Side-chain substitutions in a minibinder against a Mut7-C domain protein

The target is a Mut7-C RNAse domain-containing protein from Halobacteria, possibly represented here by a single domain. Its binding site combines helices, strands and loops, and the binder is a 63-residue miniprotein.

Target sequence: MTDTDSSVTIDRFLLDAMLGSLSTYLRMCGYDAAYVRDEQNEQNDSDESDLDTSSNSAHPTDDEILARATDEERTIITRDTELAKRADDAILLTTRDVEDQLGEFAASGYDLDLTLRSRSGRCGACNGRVEAVSSDAVVPEYAPDPDKRDCWQCLRCEQIFWKGSHWEDVAATLEHVRTE

Starting binder sequence: NLFDWFLDRYRGSSYFKRFMSAFREYAIYYLRRRRGSDDISDLSDDEFERLFFIFYFQFDPPN

Predicted complex (target, then binder):
Amino acid sequence: MTDTDSSVTIDRFLLDAMLGSLSTYLRMCGYDAAYVRDEQNEQNDSDESDLDTSSNSAHPTDDEILARATDEERTIITRDTELAKRADDAILLTTRDVEDQLGEFAASGYDLDLTLRSRSGRCGACNGRVEAVSSDAVVPEYAPDPDKRDCWQCLRCEQIFWKGSHWEDVAATLEHVRTE
Amino acid sequence: NLFDWFLDRYRGSSYFKRFMSAFREYAIYYLRRRRGSDDISDLSDDEFERLFFIFYFQFDPPN
């Protein structure tokens, strides 16, 4: 029995090569955005599948991308027209600049809203889930004191995140993209 | 890209030096946790750009 909100349709994406900056933005907006180049020994839960993970070659083939998207129920995001045609669900991008790509993503029907909330936050670096850090936690020296700044930590790679001085620049960029 | 813009704007400043020193520690922490590496050159250009992007939005200069 679950009393889950009926609007909870988890939007999950698989981003093709060359879309690393976009993947970071989508993760900062709370989307589960896997990136094909994030295979550095730290596969997500998807590697529990019956796939033979010895395919950690430098670059996955289109067939491997399609299979992963099906297995993990992800919408493919790509600039490759042929890959997009073959996918069950795909977003085809036509631009190279990440701000234009964000506009194309939003035009496909998705919100762009920065979030660091623990339940929906995603790590920009690795796509792991993030959780709020307690105010008395010990954190690496690069991070601010959690007693003085709200911090979040990725449960997978353990990087610490916080809202910095440039956060407003990102929010303004995303708001501009949304209104176009 | 953002790093090129940042270089053009801040190269040679004390802010740049403080920022890059902090970023280096952030990147090494990432490498240690993800790959057991202390070698910053193990970052690909793509990883560097993505980590720099993330860190840029988080960094507050001290005082």

The target's site includes a helical surface from Gly20 to Met28, a strand from Glu158 to Phe161, and a loop running from Trp162 into a helix bearing His166, Trp167 and Val170. The binder approaches it mainly with its second and third helices. All structures and outcomes are computed, with each effect inferred by comparing predicted interfaces rather than measured.

1. The first candidate carries Arg34Ile, in a binder loop where arginine only grazes target residues such as Asp38 and Cys157. Introducing it is predicted to leave binding intact, and the starting design remains the running best. Ile34 rests against target Cys157, while contacts elsewhere are both gained and lost. The arginine appears to contribute little.

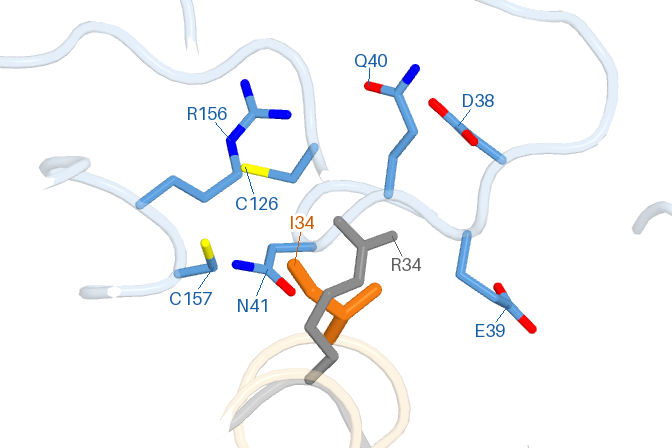
Arg34Ile near target Asp38, Cys126 and Cys157, with the old side chain gray, the new one orange and target residues blue. Here and below, any dashes link polar atoms that lie close in one sampled model; the description keeps to bonds found in a majority of the models.

2. Tyr29Phe/Arg50Glu alters both contacting helices. Tyr29 lies against target Pro140, Tyr142, Glu158 and Gln159. Arg50 touches target Gly20 and Tyr35 and forms a salt bridge with Asp38, although it is also near the positive Arg27. Under these substitutions, the predicted interface becomes weaker, and neither is kept. The binder cannot be placed reliably, and this candidate cannot show which change is responsible.

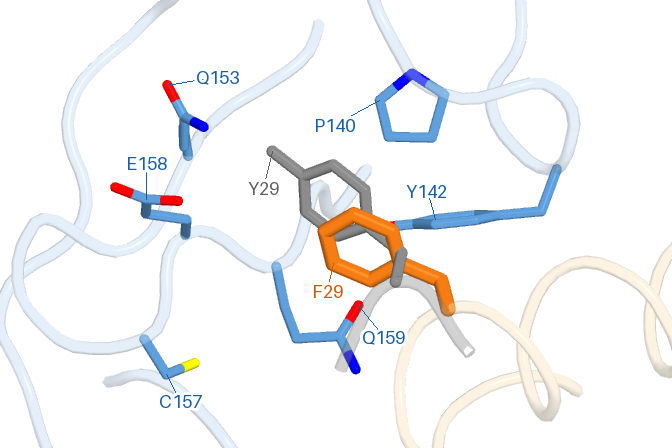
Tyr29Phe near target Pro140, Tyr142, Glu158 and Gln159.

3. Arg50Glu alone reverses the charge of the residue paired with target Asp38. The prediction is a poorer binder, again without a dependable placement, and Arg50 stays. Repulsion from Asp38 plausibly outweighs any attraction to target Arg27. This substitution could by itself account for the previous outcome.

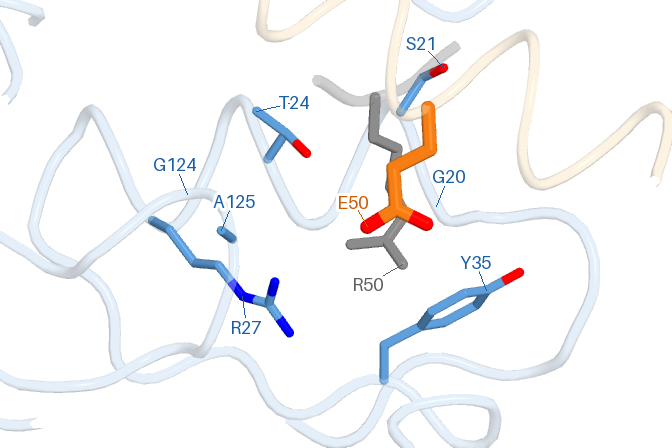
Arg50Glu near target Gly20, Thr24, Arg27 and Tyr35.

4. Arg34Pro/Phe57Leu changes the loosely engaged loop arginine and a third-helix phenylalanine that touches target Met28, His166 and Val170. Relative to the running best, it is predicted to bind far better, and both substitutions are carried forward. Pro34 makes no lasting contact. Leu57 sits against target Met28, Trp167 and Val170 and retains the backbone hydrogen bond with Gly164. Nearby, binder Tyr56 reaches target Val170 and the Phe59 backbone bonds to target Ser165, although the second helix loses some contacts. Leucine may fit this hydrophobic pocket better, but the pair does not separate the two effects.

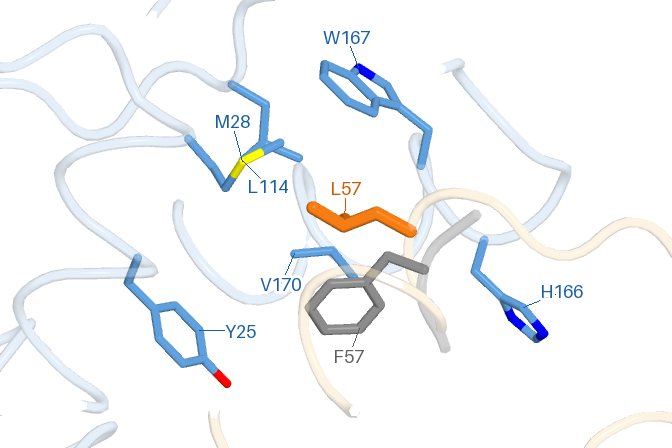
Phe57Leu among target Met28, Leu114, His166, Trp167 and Val170.

5. Tyr26Asp replaces a second-helix ring that leans on target Tyr142 and Gln159. Introducing it is predicted to lower binding sharply, so Tyr26 stays. No trustworthy arrangement of the complex emerges. A short, charged side chain probably cannot cover the surface that the ring occupies.

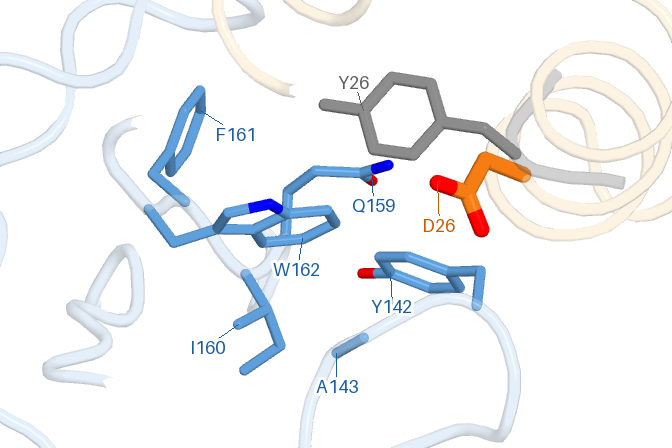
Tyr26Asp, laid onto the earlier design's pose, near target Tyr142, Gln159 and Phe161.

6. Leu57Phe returns the original ring to the position touching target Met28, Trp167 and Val170, with Pro34 still present. Under this substitution, the modelled interface becomes far weaker, and Leu57 is retained. The binder's placement is now uncertain. Proline alone therefore does not deliver the earlier gain, which depends on leucine, perhaps because a rigid ring fits the pocket poorly.

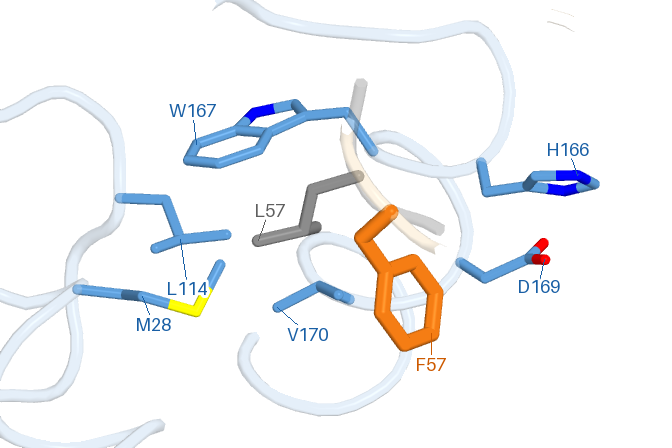
Leu57Phe among target Met28, Leu114, His166, Trp167 and Val170.

7. Glu49Asp shortens a third-helix side chain that hydrogen bonds to target Ser21. The change is predicted to be neutral, and the running best stands. Asp49 only brushes the serine, suggesting that this hydrogen bond is worth little.

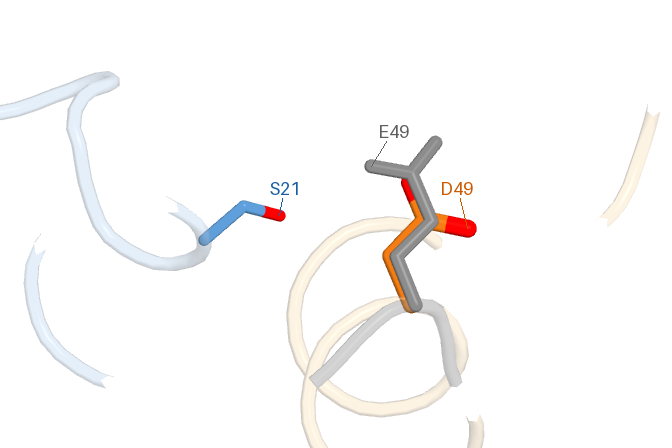
Glu49Asp beside target Ser21.

8. Leu57Met puts a longer, unbranched side chain where leucine meets target Met28, Trp167 and Val170. Relative to the running best, it is expected to bind far worse and is set aside. Met57 keeps those contacts and adds target Leu114, but the backbone of binder Phe59 loses its hydrogen bonding to target Ser165. The longer chain may displace the end of the helix, so touching more residues need not mean fitting better.

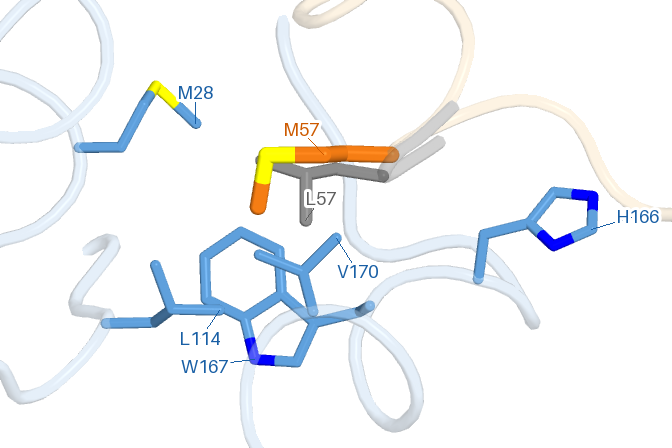
Leu57Met among target Met28, Leu114, Trp167 and Val170.

9. Phe53Tyr/Leu57Ile changes neighbors on one face of the third helix. Phe53 touches target Thr24, Tyr25, Met28 and Val170, beside the pocket holding Leu57. Introducing the pair is predicted to lower binding greatly, and neither is kept. Tyr53 loses target Met28. Ile57 keeps the pocket contacts, but its backbone bonds with target Trp167 instead of Gly164, and binder Phe59 loses a backbone bond with target Ser165. Either the added hydroxyl or isoleucine's branching close to the backbone could be responsible.

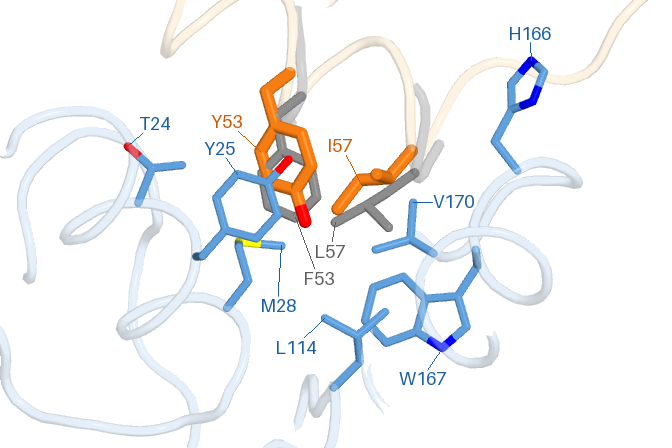
Phe53Tyr/Leu57Ile near target Thr24, Tyr25, Met28, Trp167 and Val170.

10. Tyr26Phe/Phe53Gln removes the hydroxyl from the ring against target Tyr142 and Gln159, and puts a polar amide where Phe53 covers target Thr24, Tyr25, Met28 and Val170. Under these substitutions, the computed interface becomes much weaker, and the running best stands. Phe26 keeps its partners and adds target Phe161, whereas Gln53 merely skims the surface. Lost hydrophobic contact at position 53 is the likelier cause, although neither change is isolated.

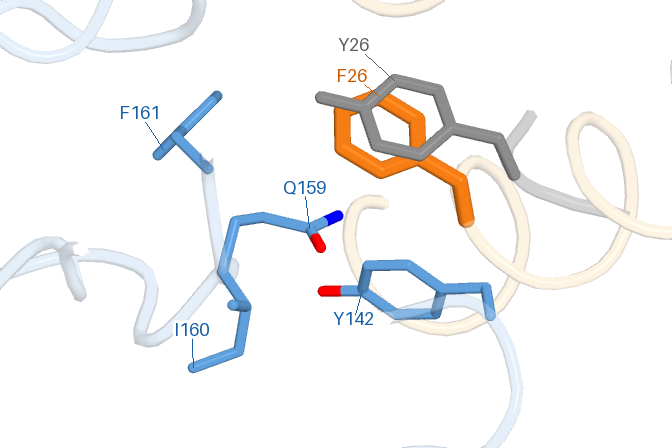
Tyr26Phe near target Tyr142, Gln159, Ile160 and Phe161.

11. Phe55Trp enlarges a third-helix ring that, in the running best, scarcely reaches target Trp162. The prediction is a better binder, and this becomes the running best. Trp55 now lies against Trp162, its larger ring apparently closing the gap. Elsewhere, binder Tyr26 gains a hydrogen bond to target Gln159, and Leu57 reaches target Leu114.

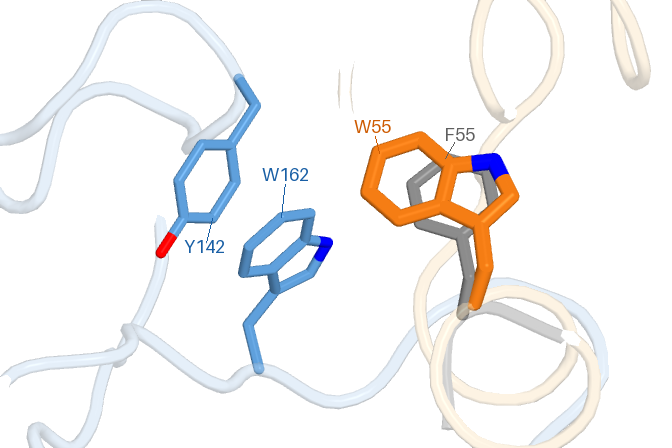
Phe55Trp beside target Tyr142 and Trp162.

12. Arg50Tyr replaces an arginine that now hydrogen bonds to target Thr24 and the Gly20 backbone, touches Tyr35 and pairs with Asp38. Relative to the running best, it is predicted to bind far worse, so Arg50 stays. Tyr50 contacts only target Thr24, and binder Ile54 loses target Thr24 and Gly124. Together with the glutamate result, this suggests that the site needs arginine's positive charge and hydrogen bond donors.

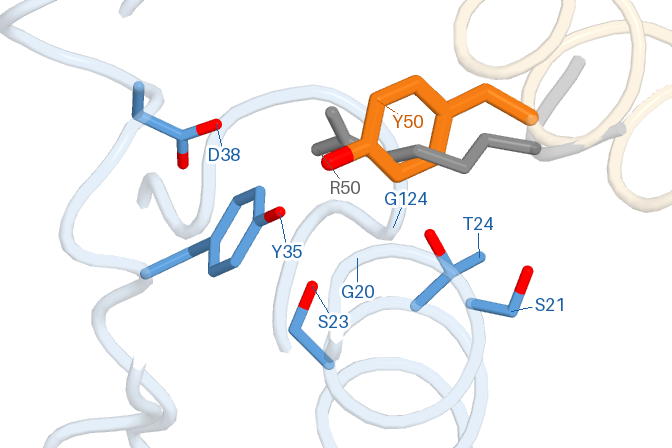
Arg50Tyr near target Gly20, Thr24, Tyr35 and Asp38.

13. Phe59Tyr adds a hydroxyl to a binder loop residue whose backbone bonds with target Ser165. Introducing it is predicted to leave binding much as it is, and it is not adopted. Tyr59 also engages the serine through its backbone, which probably explains why the hydroxyl matters little.

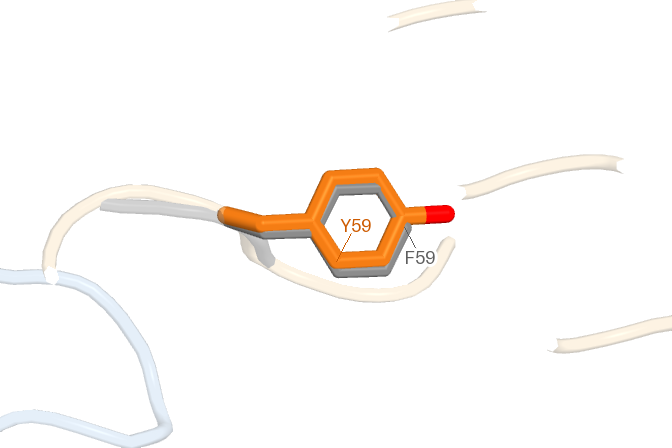
Phe59Tyr, with no target residue close enough to be drawn.

14. Tyr29Phe, now alone, removes the hydroxyl from the ring resting on target Pro140 and Tyr142. Under this substitution, the predicted interface becomes neither stronger nor weaker, and Tyr29 is kept. Phe29 preserves both contacts, so the ring seems sufficient. This further implicates Arg50Glu in the second candidate's outcome.

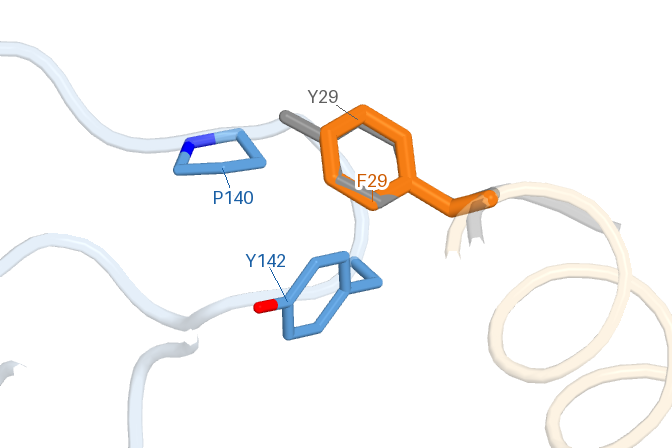
Tyr29Phe beside target Pro140 and Tyr142.

15. Trp55Ile puts a smaller, aliphatic side chain where tryptophan meets target Trp162. The prediction is a much poorer binder, and Trp55 stays. Ile55 has no persistent partner, and binder Arg33 and Asp60 also lose contacts. Comparing isoleucine, phenylalanine and tryptophan suggests that reaching Trp162 well takes a large aromatic surface.

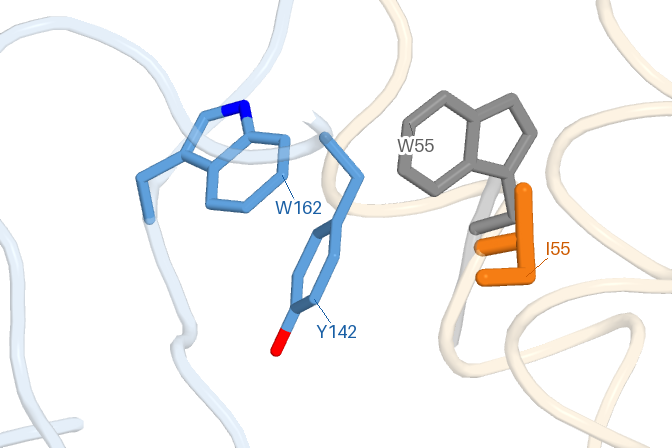
Trp55Ile beside target Tyr142 and Trp162.

16. Phe53Leu/Pro61Asp changes the ring on target Thr24, Tyr25 and Met28, along with a loop proline that lightly touches target Ser165. Relative to the running best, the pair is predicted to bind about the same and is not adopted. Leu53 keeps Thr24 and Tyr25 but loses Met28, while the Asp61 backbone bonds to Ser165 and some contacts elsewhere disappear. A smaller hydrophobic residue seems tolerable at 53, although the two changes may offset each other.

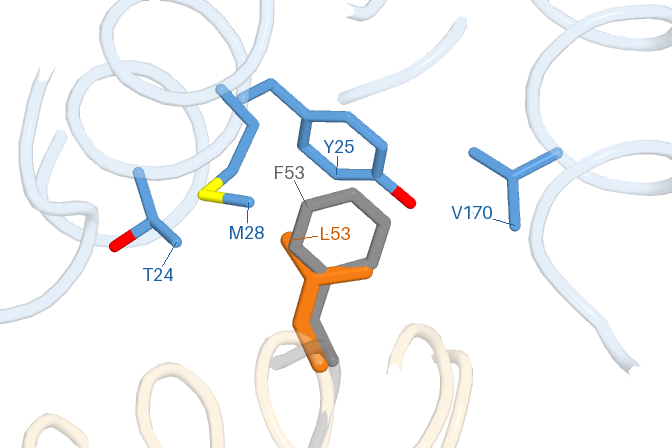
Phe53Leu near target Thr24, Tyr25, Met28 and Val170.

The best design overall is candidate 11, which carries Arg34Pro/Phe55Trp/Phe57Leu. Its interface is modelled with confidence, and it is predicted to bind far better than the starting design.

Final binder sequence: NLFDWFLDRYRGSSYFKRFMSAFREYAIYYLRRPRGSDDISDLSDDEFERLFFIWYLQFDPPN

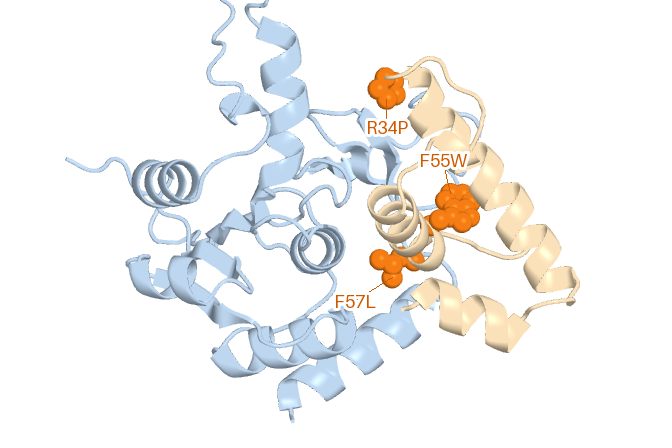
The final complex, with the target pale blue, the binder pale orange and side chains that differ from the start as orange spheres.

For this target, the predictions favor an interface carried chiefly by the binder's third helix. They favor leucine at 57 for the target pocket of Met28, Leu114, Trp167 and Val170, tryptophan at 55 against target Trp162, and arginine at 50 between target Gly20, Thr24 and Asp38. Position 53 appears to need a hydrophobic side chain over target Thr24 and Tyr25. On the second helix, aromatic rings at 26 and 29 suit the surface around target Tyr142. Backbone hydrogen bonds to target Gly164 and Ser165 also appear worth preserving, while binder positions 34, 49 and 59 tolerate some variation.

The predictions disfavor phenylalanine or methionine at 57, isoleucine at 55, glutamate or tyrosine at 50, and aspartate at 26. Isoleucine at 57 and tyrosine or glutamine at 53 also warrant caution, although each appears only alongside another substitution.